The target is regulator of ribonuclease activity B from Aeromonas hydrophila subsp. hydrophila, modelled with this sequence: MSLDMQEWREETTAIVNELLADGSNPDLEYEIEHHFACQDFDLLEKAAVDLFKAGFEVTDAEEMELDDGATIFCFDATTECKLDIETIVADIAKMLPILEKYGVDYDGWGTYFQE

The starting design is a 94-residue minibinder: QKERGGVVKIREDGSVIAASSKAYVSNRRLKDTDGTITHEVIIRDEETGDEYKLSFRGDKPKPKVTLYLNDEKILEEEMSLEEIKELLKKILLQ

Computed backbone of the complex, before any changes:
Amino acid sequence: MSLDMQEWREETTAIVNELLADGSNPDLEYEIEHHFACQDFDLLEKAAVDLFKAGFEVTDAEEMELDDGATIFCFDATTECKLDIETIVADIAKMLPILEKYGVDYDGWGTYFQE
Amino acid sequence: QKERGGVVKIREDGSVIAASSKAYVSNRRLKDTDGTITHEVIIRDEETGDEYKLSFRGDKPKPKVTLYLNDEKILEEEMSLEEIKELLKKILLQ
């Protein structure tokens, strides 16, 4: 495992703290989009199915072109929660074993700024 | 006329933390086929619907930066991490 939960906790802490410091409303629920990628379409789809069975809302896979012209497949899993570090980290902790099973990369997450 | 708020930090490893009061911002760490990390920032302006994508690879002092507007490449040049930060601020503040 090249990336661990401590690294994801640090990344999530930095993002959440910056959003809150810049005035995001802590009482609202946000749509959190988690991004996944894999060069193998079948493995990506199996991971998406397992994430769906684990309770996450998932998008259809889409094709994306890397800068060197190679094809990679991507999908998102979405959750809704407050900008709470422990909640987001707990969701990542559920996702990582599923991603490791199929060799799917976790690229990070994004959300909207809300006042 | 109100000024749009935004925050941009770029860490020493090239990872980007960006946020805006009026835009969707996504920060991604894409693993390329050779294992190199591409840092990608997507900024979607909620008022115009315009989507910016800024990407660069590795932790080099002056990486090659590509900027897309609505999937059209509008800039490709070598920039320092500080110059990348200022470019992102321009996008977030418009």
């Amino acid at each position: 495992m090249s990336l661990d939960m401590q690294e994801w906790r640090e990344e999530t802490t930095a993002i959440v703290n910056e959003l809150l410091a810049d005035g995001s409303n802590p009482d609202l629920e946000y749509e959190i989009e988690h991004h996944f990628a894999c060069q193998d379409f079948d493995l990506l789809e199996k991971a998406a199915v397992d994430l769906f069975k684990a309770g996450f809302e998932v998008t259809d896979a889409e094709e994306m072109e890397l800068d060197d012209g190679a094809t990679i497949f991507c999908f998102d899993a979405t959750t809704e929660c407050k900008l709470d570090i422990e909640t987001i980290v707990a969701d990542i902790a559920k996702m990582l074993p599923i991603l490791e099973k199929y060799g799917v990369d976790y690229d990070g997450w994004g959300t909207y700024f809300q006042e | 006329q109100k000024e749009r708020g935004g925050v941009v930090k770029i860490r020493e490893d090239g990872s980007v933390i960006a946020a805006s009061s009026k835009a969707y911002v996504s920060n991604r760490r894409l693993k390329d086929t050779d294992g190199t990390i591409t840092h990608e920032v997507i900024i979607r302006d909620e008022e115009t619907g315009d989507e910016y994508k800024l990407s660069f690879r590795g932790d080099k002092p002056k990486p090659k930066v590509t900027l897309y507007l609505n999937d059209e490449k509008i800039l490709e040049e070598e920039m320092s991490l500080e110059e990348i930060k200022e470019l992102l601020k321009k996008i977030l503040l418009q």

The site combines a target helix bearing E11, E18 and D22, strands that include E33, H35 and D107 to T111, and loops carrying D67, D68, Y112 and F113. It is strongly acidic, with scattered nonpolar patches. Initially, the binder's first two strands face the helix and its third meets the target's strands. Every structure and binding outcome described here is computed rather than measured.

## Trial 1: H39R

With H39R, the binder is expected to bind about as tightly as the starting design. Neither histidine nor arginine at this fourth-strand position keeps a lasting contact with the target. Elsewhere, binder K31 gains a salt bridge to target D105, while binder S26 and R29 lose hydrogen bonds. The starting design remains the incumbent, the best design so far.

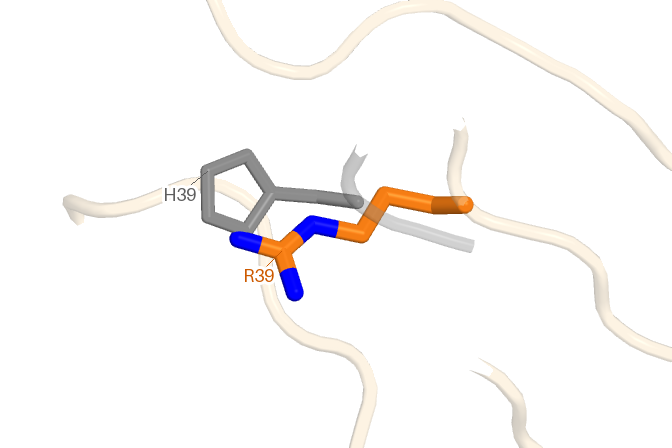
H39R, with the old side chain gray and the new one orange; target residues, blue in close-ups, are too distant to appear here. These views use one predicted model apiece and draw its polar contacts as dashes; the text counts only contacts that most of the models share.

## Trial 2: S15V, S20A and A23L

The predicted effect of S15V, S20A and A23L on binding is an impairment. Of the original binder residues, only S20 reaches the target, grazing F113. The variant cannot be placed reliably on the target, so contacts do not explain the loss, and no single replacement can be blamed.

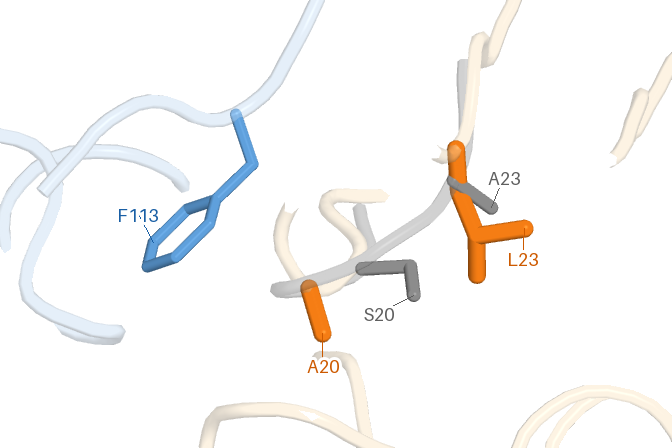
S20A and A23L, shown with target F113.

## Trial 3: Y24K, K31N and T33Y

With Y24K, K31N and T33Y, the computed affinity stays about where it was. Binder K24 trades the tyrosine's hydrogen bond to target E33 for a salt bridge and still rests against target Y112. Binder N31 makes only glancing contacts, and Y33 loses the threonine's hydrogen bond to target D68. Gains and losses may cancel, and the incumbent stands.

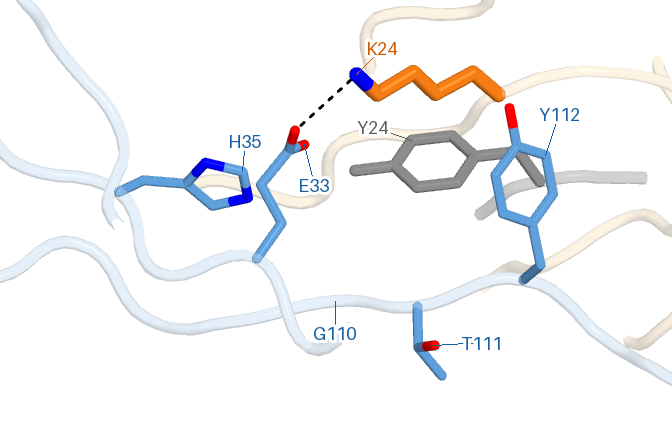
Y24K among target E33, H35, G110, T111 and Y112.

## Trial 4: V7T

The V7T variant is predicted to show stronger binding than the incumbent. In the binder's first strand, valine lies against target D22, whereas threonine forms a hydrogen bond to target E18. A hydroxyl on a similarly sized side chain plausibly suits this acidic helix face better. Binder S21 also gains a backbone hydrogen bond to target D22. V7T is carried forward.

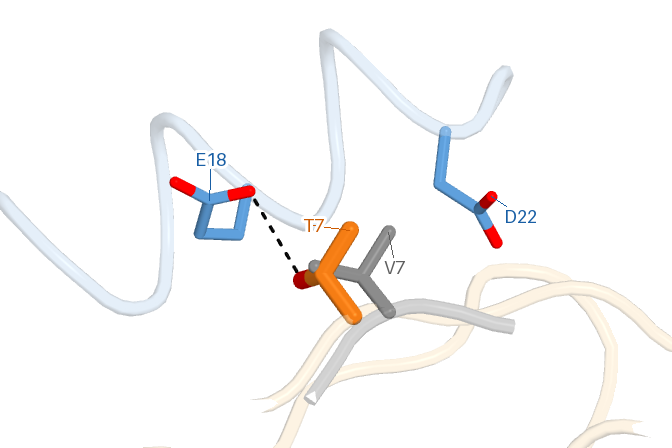
V7T beside target E18 and D22.

## Trial 5: G6L

G6L leaves the design a far weaker binder in the prediction. The binder's loop glycine makes a backbone hydrogen bond to target D22, which leucine only brushes. Binder T7 switches its hydrogen bond from target E18 to D22, and binder I17 loses contact with target A14 and I15. Glycine may permit a close fit to the helix that a bulky residue disturbs, and it is retained.

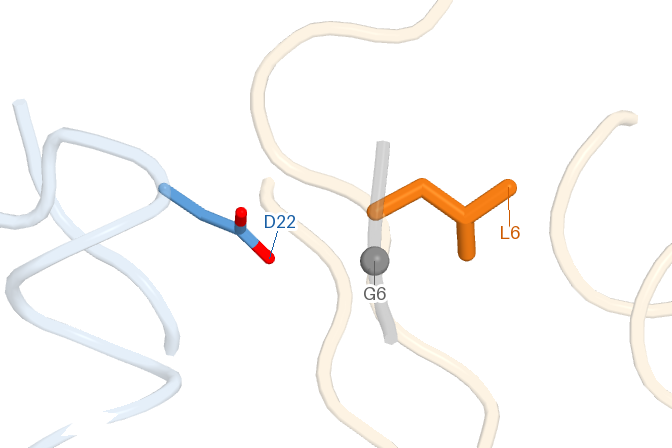
G6L beside target D22.

## Trial 6: S20A

With S20A alone, the binder is expected to bind less tightly. Both loop residues skim target L19 and D22, with alanine also grazing F113, so local contacts explain little. The cost may be indirect: binder T7 and K9 lose their polar links to target E18, and binder R11 loses its salt bridge to target E11. Serine stays.

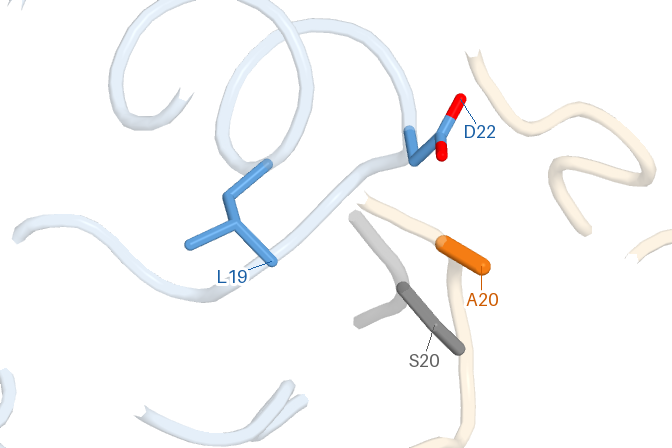
S20A near target L19 and D22.

## Trial 7: R28L

For R28L, the prediction is an improvement in binding. Arginine in the binder's third strand lies against target H35 and D107 and forms a salt bridge with the latter. Leucine gives up the charge pair but keeps both packing contacts and adds target G108. In this background, a compact nonpolar fit apparently outweighs the salt bridge. R28L joins V7T in the incumbent.

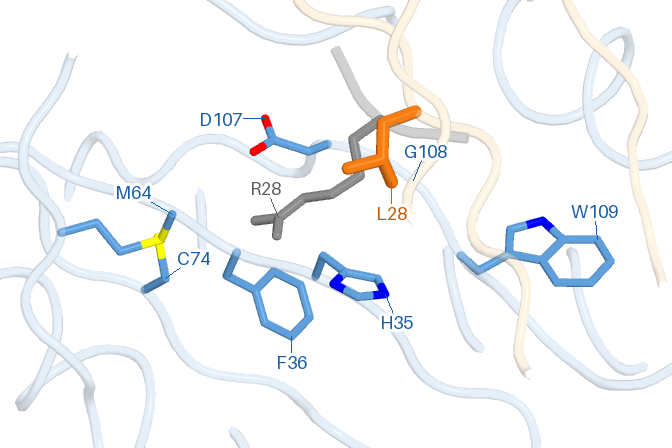
R28L with surrounding target residues, including H35, D107 and G108.

## Trial 8: R11H, A19Y and R29Y

With R11H, A19Y and R29Y, the modelled affinity probably falls. Both binder arginines lose their salt bridges to target E11. In exchange, binder H11 hydrogen-bonds to target E18, binder Y19 to target D22 and the E18 backbone, and binder Y29 to target E11. These bonds may not repay the loss of two positive charges at an acidic surface, although the three effects cannot be separated. None is kept.

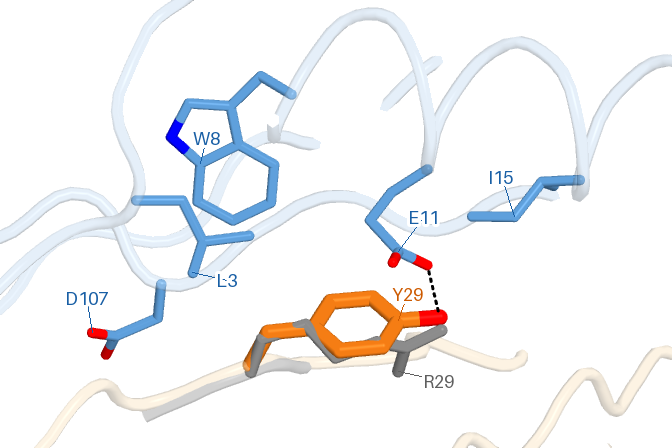
R29Y with target L3, W8, E11, I15 and D107.

## Trial 9: L28I

The L28I variant is expected to show weaker binding than the incumbent. Isoleucine still meets target H35 and D107 but loses leucine's contact with G108. Because the two side chains are isomers, shape is the likely cause: branching next to the backbone may fit this spot less well. The incumbent keeps leucine.

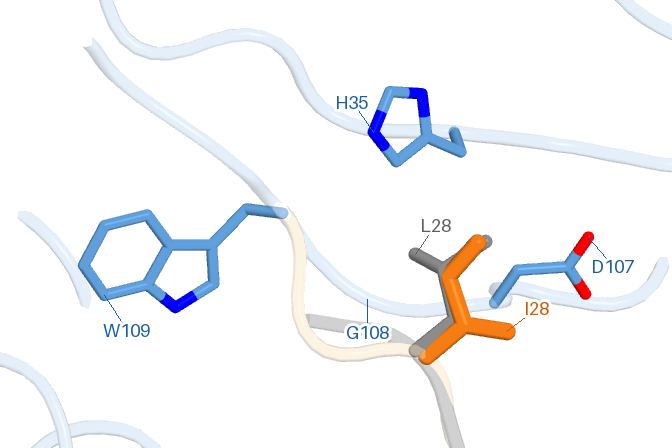
L28I against target H35, D107, G108 and W109.

## Trial 10: V25L

V25L is predicted to make the design a far weaker binder. Valine in the binder's third strand shares a backbone hydrogen bond with target T111, while leucine merely grazes target G110. The binder shifts, and its Y24 comes away from target G110 and T111. Valine's strong preference for strand conformations may help hold the two backbones in register, and the replacement is discarded.

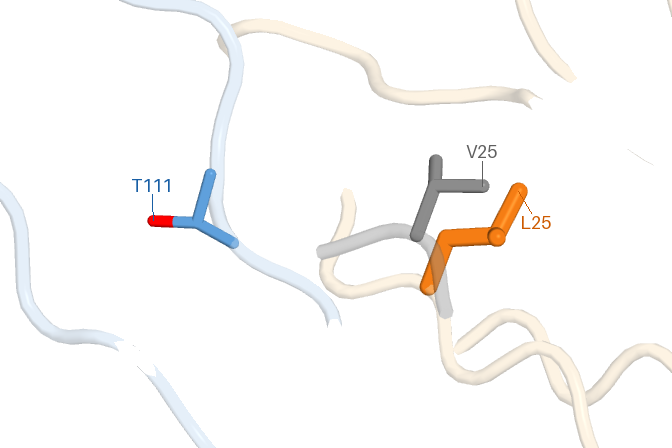
V25L beside target T111.

## Trial 11: L28R, H39R and E40R

With L28R, H39R and E40R, the binder is expected to bind more tightly. Restored R28 gives up target G108, regains the salt bridge to D107 and also lies against M64. Binder positions 39 and 40, previously without lasting contacts, now form salt bridges to target E11 and D67, respectively. The added positive charge plausibly complements the acidic site, but no one replacement can take the credit, and H39R alone makes little difference in trial 1. All three enter the incumbent.

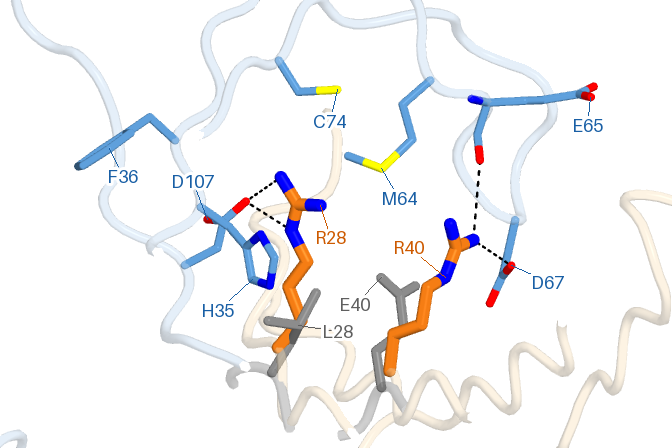
L28R and E40R with nearby target residues, including H35, M64, D67 and D107.

## Trial 12: K22S

The computed effect of K22S on binding is roughly neutral. The binder's loop lysine only skims target D22 and F113, and serine holds no persistent contact. The binder moves, with T7 exchanging target E18 for D22 and binder K9 gaining salt bridges to both. A charge with so little contact seems to contribute little, and the incumbent is unchanged.

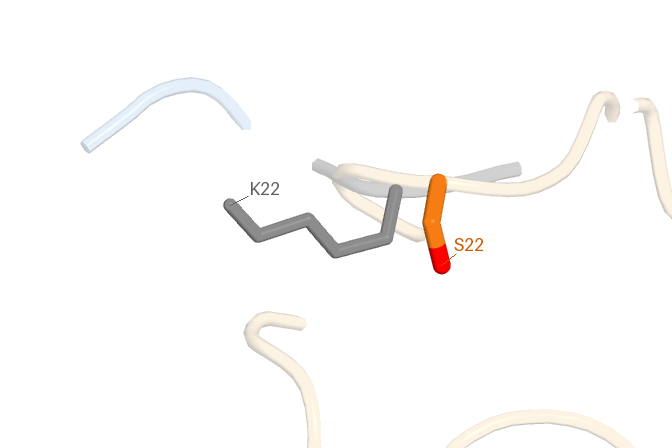
K22S, with the old binder superimposed on the new pose and no target residue near enough to draw.

## Trial 13: Y24F

With Y24F, the predicted affinity remains about the same. Removing the hydroxyl ends the hydrogen bond to target E33, but the ring rests against that residue and keeps its contacts with target G110, T111 and Y112, despite a shift in pose. The hydrogen bond thus appears dispensable. The incumbent retains tyrosine.

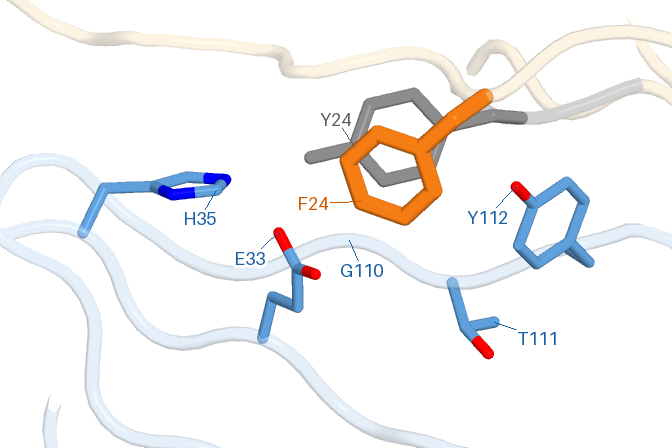
Y24F among target E33, H35, G110, T111 and Y112.

## Trial 14: R11A

The R11A variant is predicted to bind more weakly than the incumbent. Arginine in the binder's first strand lies along target E11 and pairs with its charge, whereas alanine has no lasting contact. Binder R29, L30 and K31 also lose some packing. Although binder R29 and R39 engage the same glutamate in the incumbent, R11 does not seem redundant, and it stays.

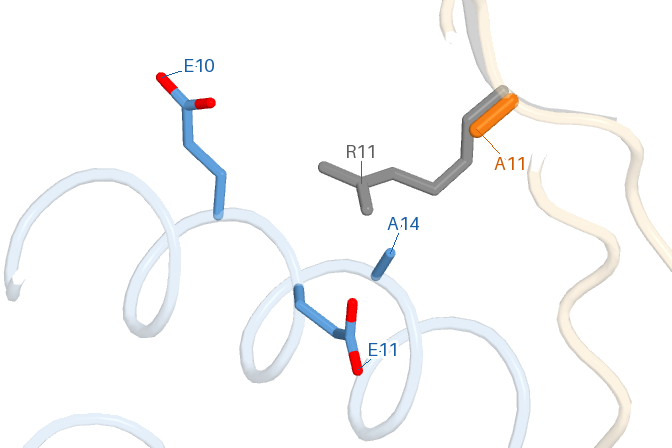
R11A facing target E10, E11 and A14.

## Trial 15: R28L

R28L, applied to the present incumbent, leaves a weaker binder in the prediction. As in trial 7, leucine gains target G108 and forfeits the salt bridge to D107. Here, however, contact with target M64 also goes, the pose shifts, and binder G6 and T7 lose their hydrogen bonds to the helix. The preference at position 28 thus appears to depend on binder positions 39 and 40, perhaps through how they seat the binder. Arginine is retained.

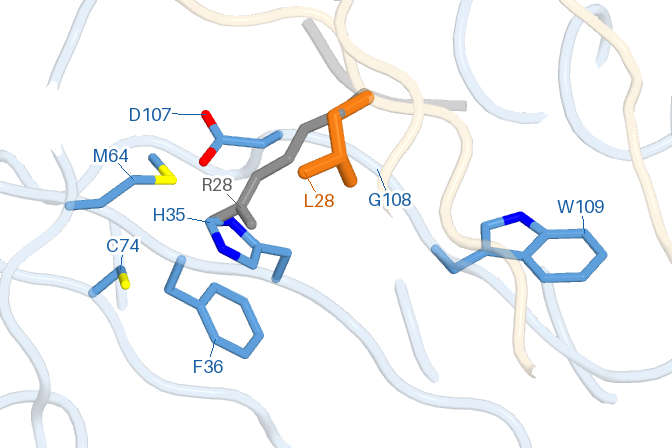
R28L with surrounding target residues, including H35, M64, D107 and G108.

## Trial 16: T7V, R39H and E46A

With T7V, R39H and E46A, the binder is expected to bind far less tightly. Valine still touches target E18 but lacks the hydroxyl that bonds to it, and histidine loses the salt bridge to target E11. Binder loop residue E46 rests against target Y112 and F113, whereas alanine scarcely reaches Y112. Weakening three separate contacts probably explains the drop, though their shares are unknown. None of the replacements is adopted.

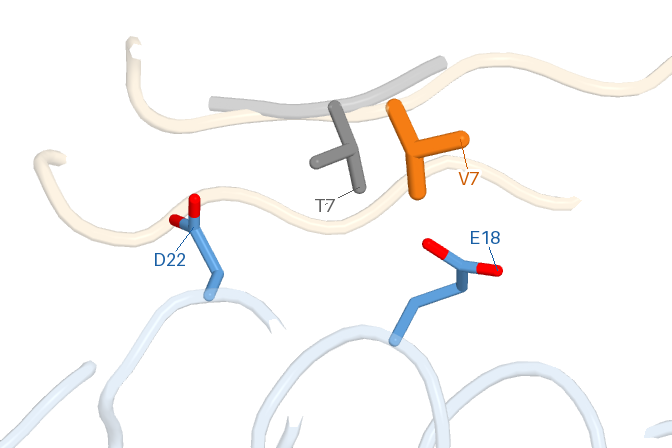
T7V beside target E18 and D22.

## The overall best design

The best design comes from trial 11 and is predicted to bind far more strongly than the start, with a confidently modelled interface. It carries V7T, H39R and E40R, with position 28 back at arginine.

Its sequence is: QKERGGTVKIREDGSVIAASSKAYVSNRRLKDTDGTITRRVIIRDEETGDEYKLSFRGDKPKPKVTLYLNDEKILEEEMSLEEIKELLKKILLQ

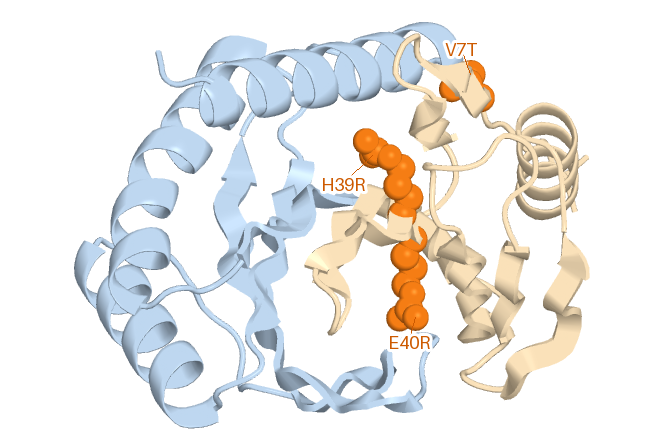
The final complex, with the target pale blue, the binder pale orange and side chains that differ from the start as orange spheres.

Against this target, the predictions favor a binder that combines strand pairing with well-placed positive charge. Binder V25, N27 and R29 make backbone hydrogen bonds to target T111, W109 and D107. Around them, the favored set of arginines links binder positions 11, 29 and 39 to target E11, position 40 to target D67, and position 28 to target D107. Leucine is preferred at 28 only in the background lacking R39 and R40.

Near target E18 and D22, the predictions favor small or polar binder residues: glycine at 6, threonine at 7 and serine at 20. Binder position 24 is more tolerant, accepting phenylalanine and possibly lysine, both of which still lie against target Y112. The changes to avoid are leucine at 6 or 25 and the combination of T7V, R39H and E46A, which carry the largest predicted costs, followed by alanine at 11 or 20 and isoleucine in place of leucine at 28.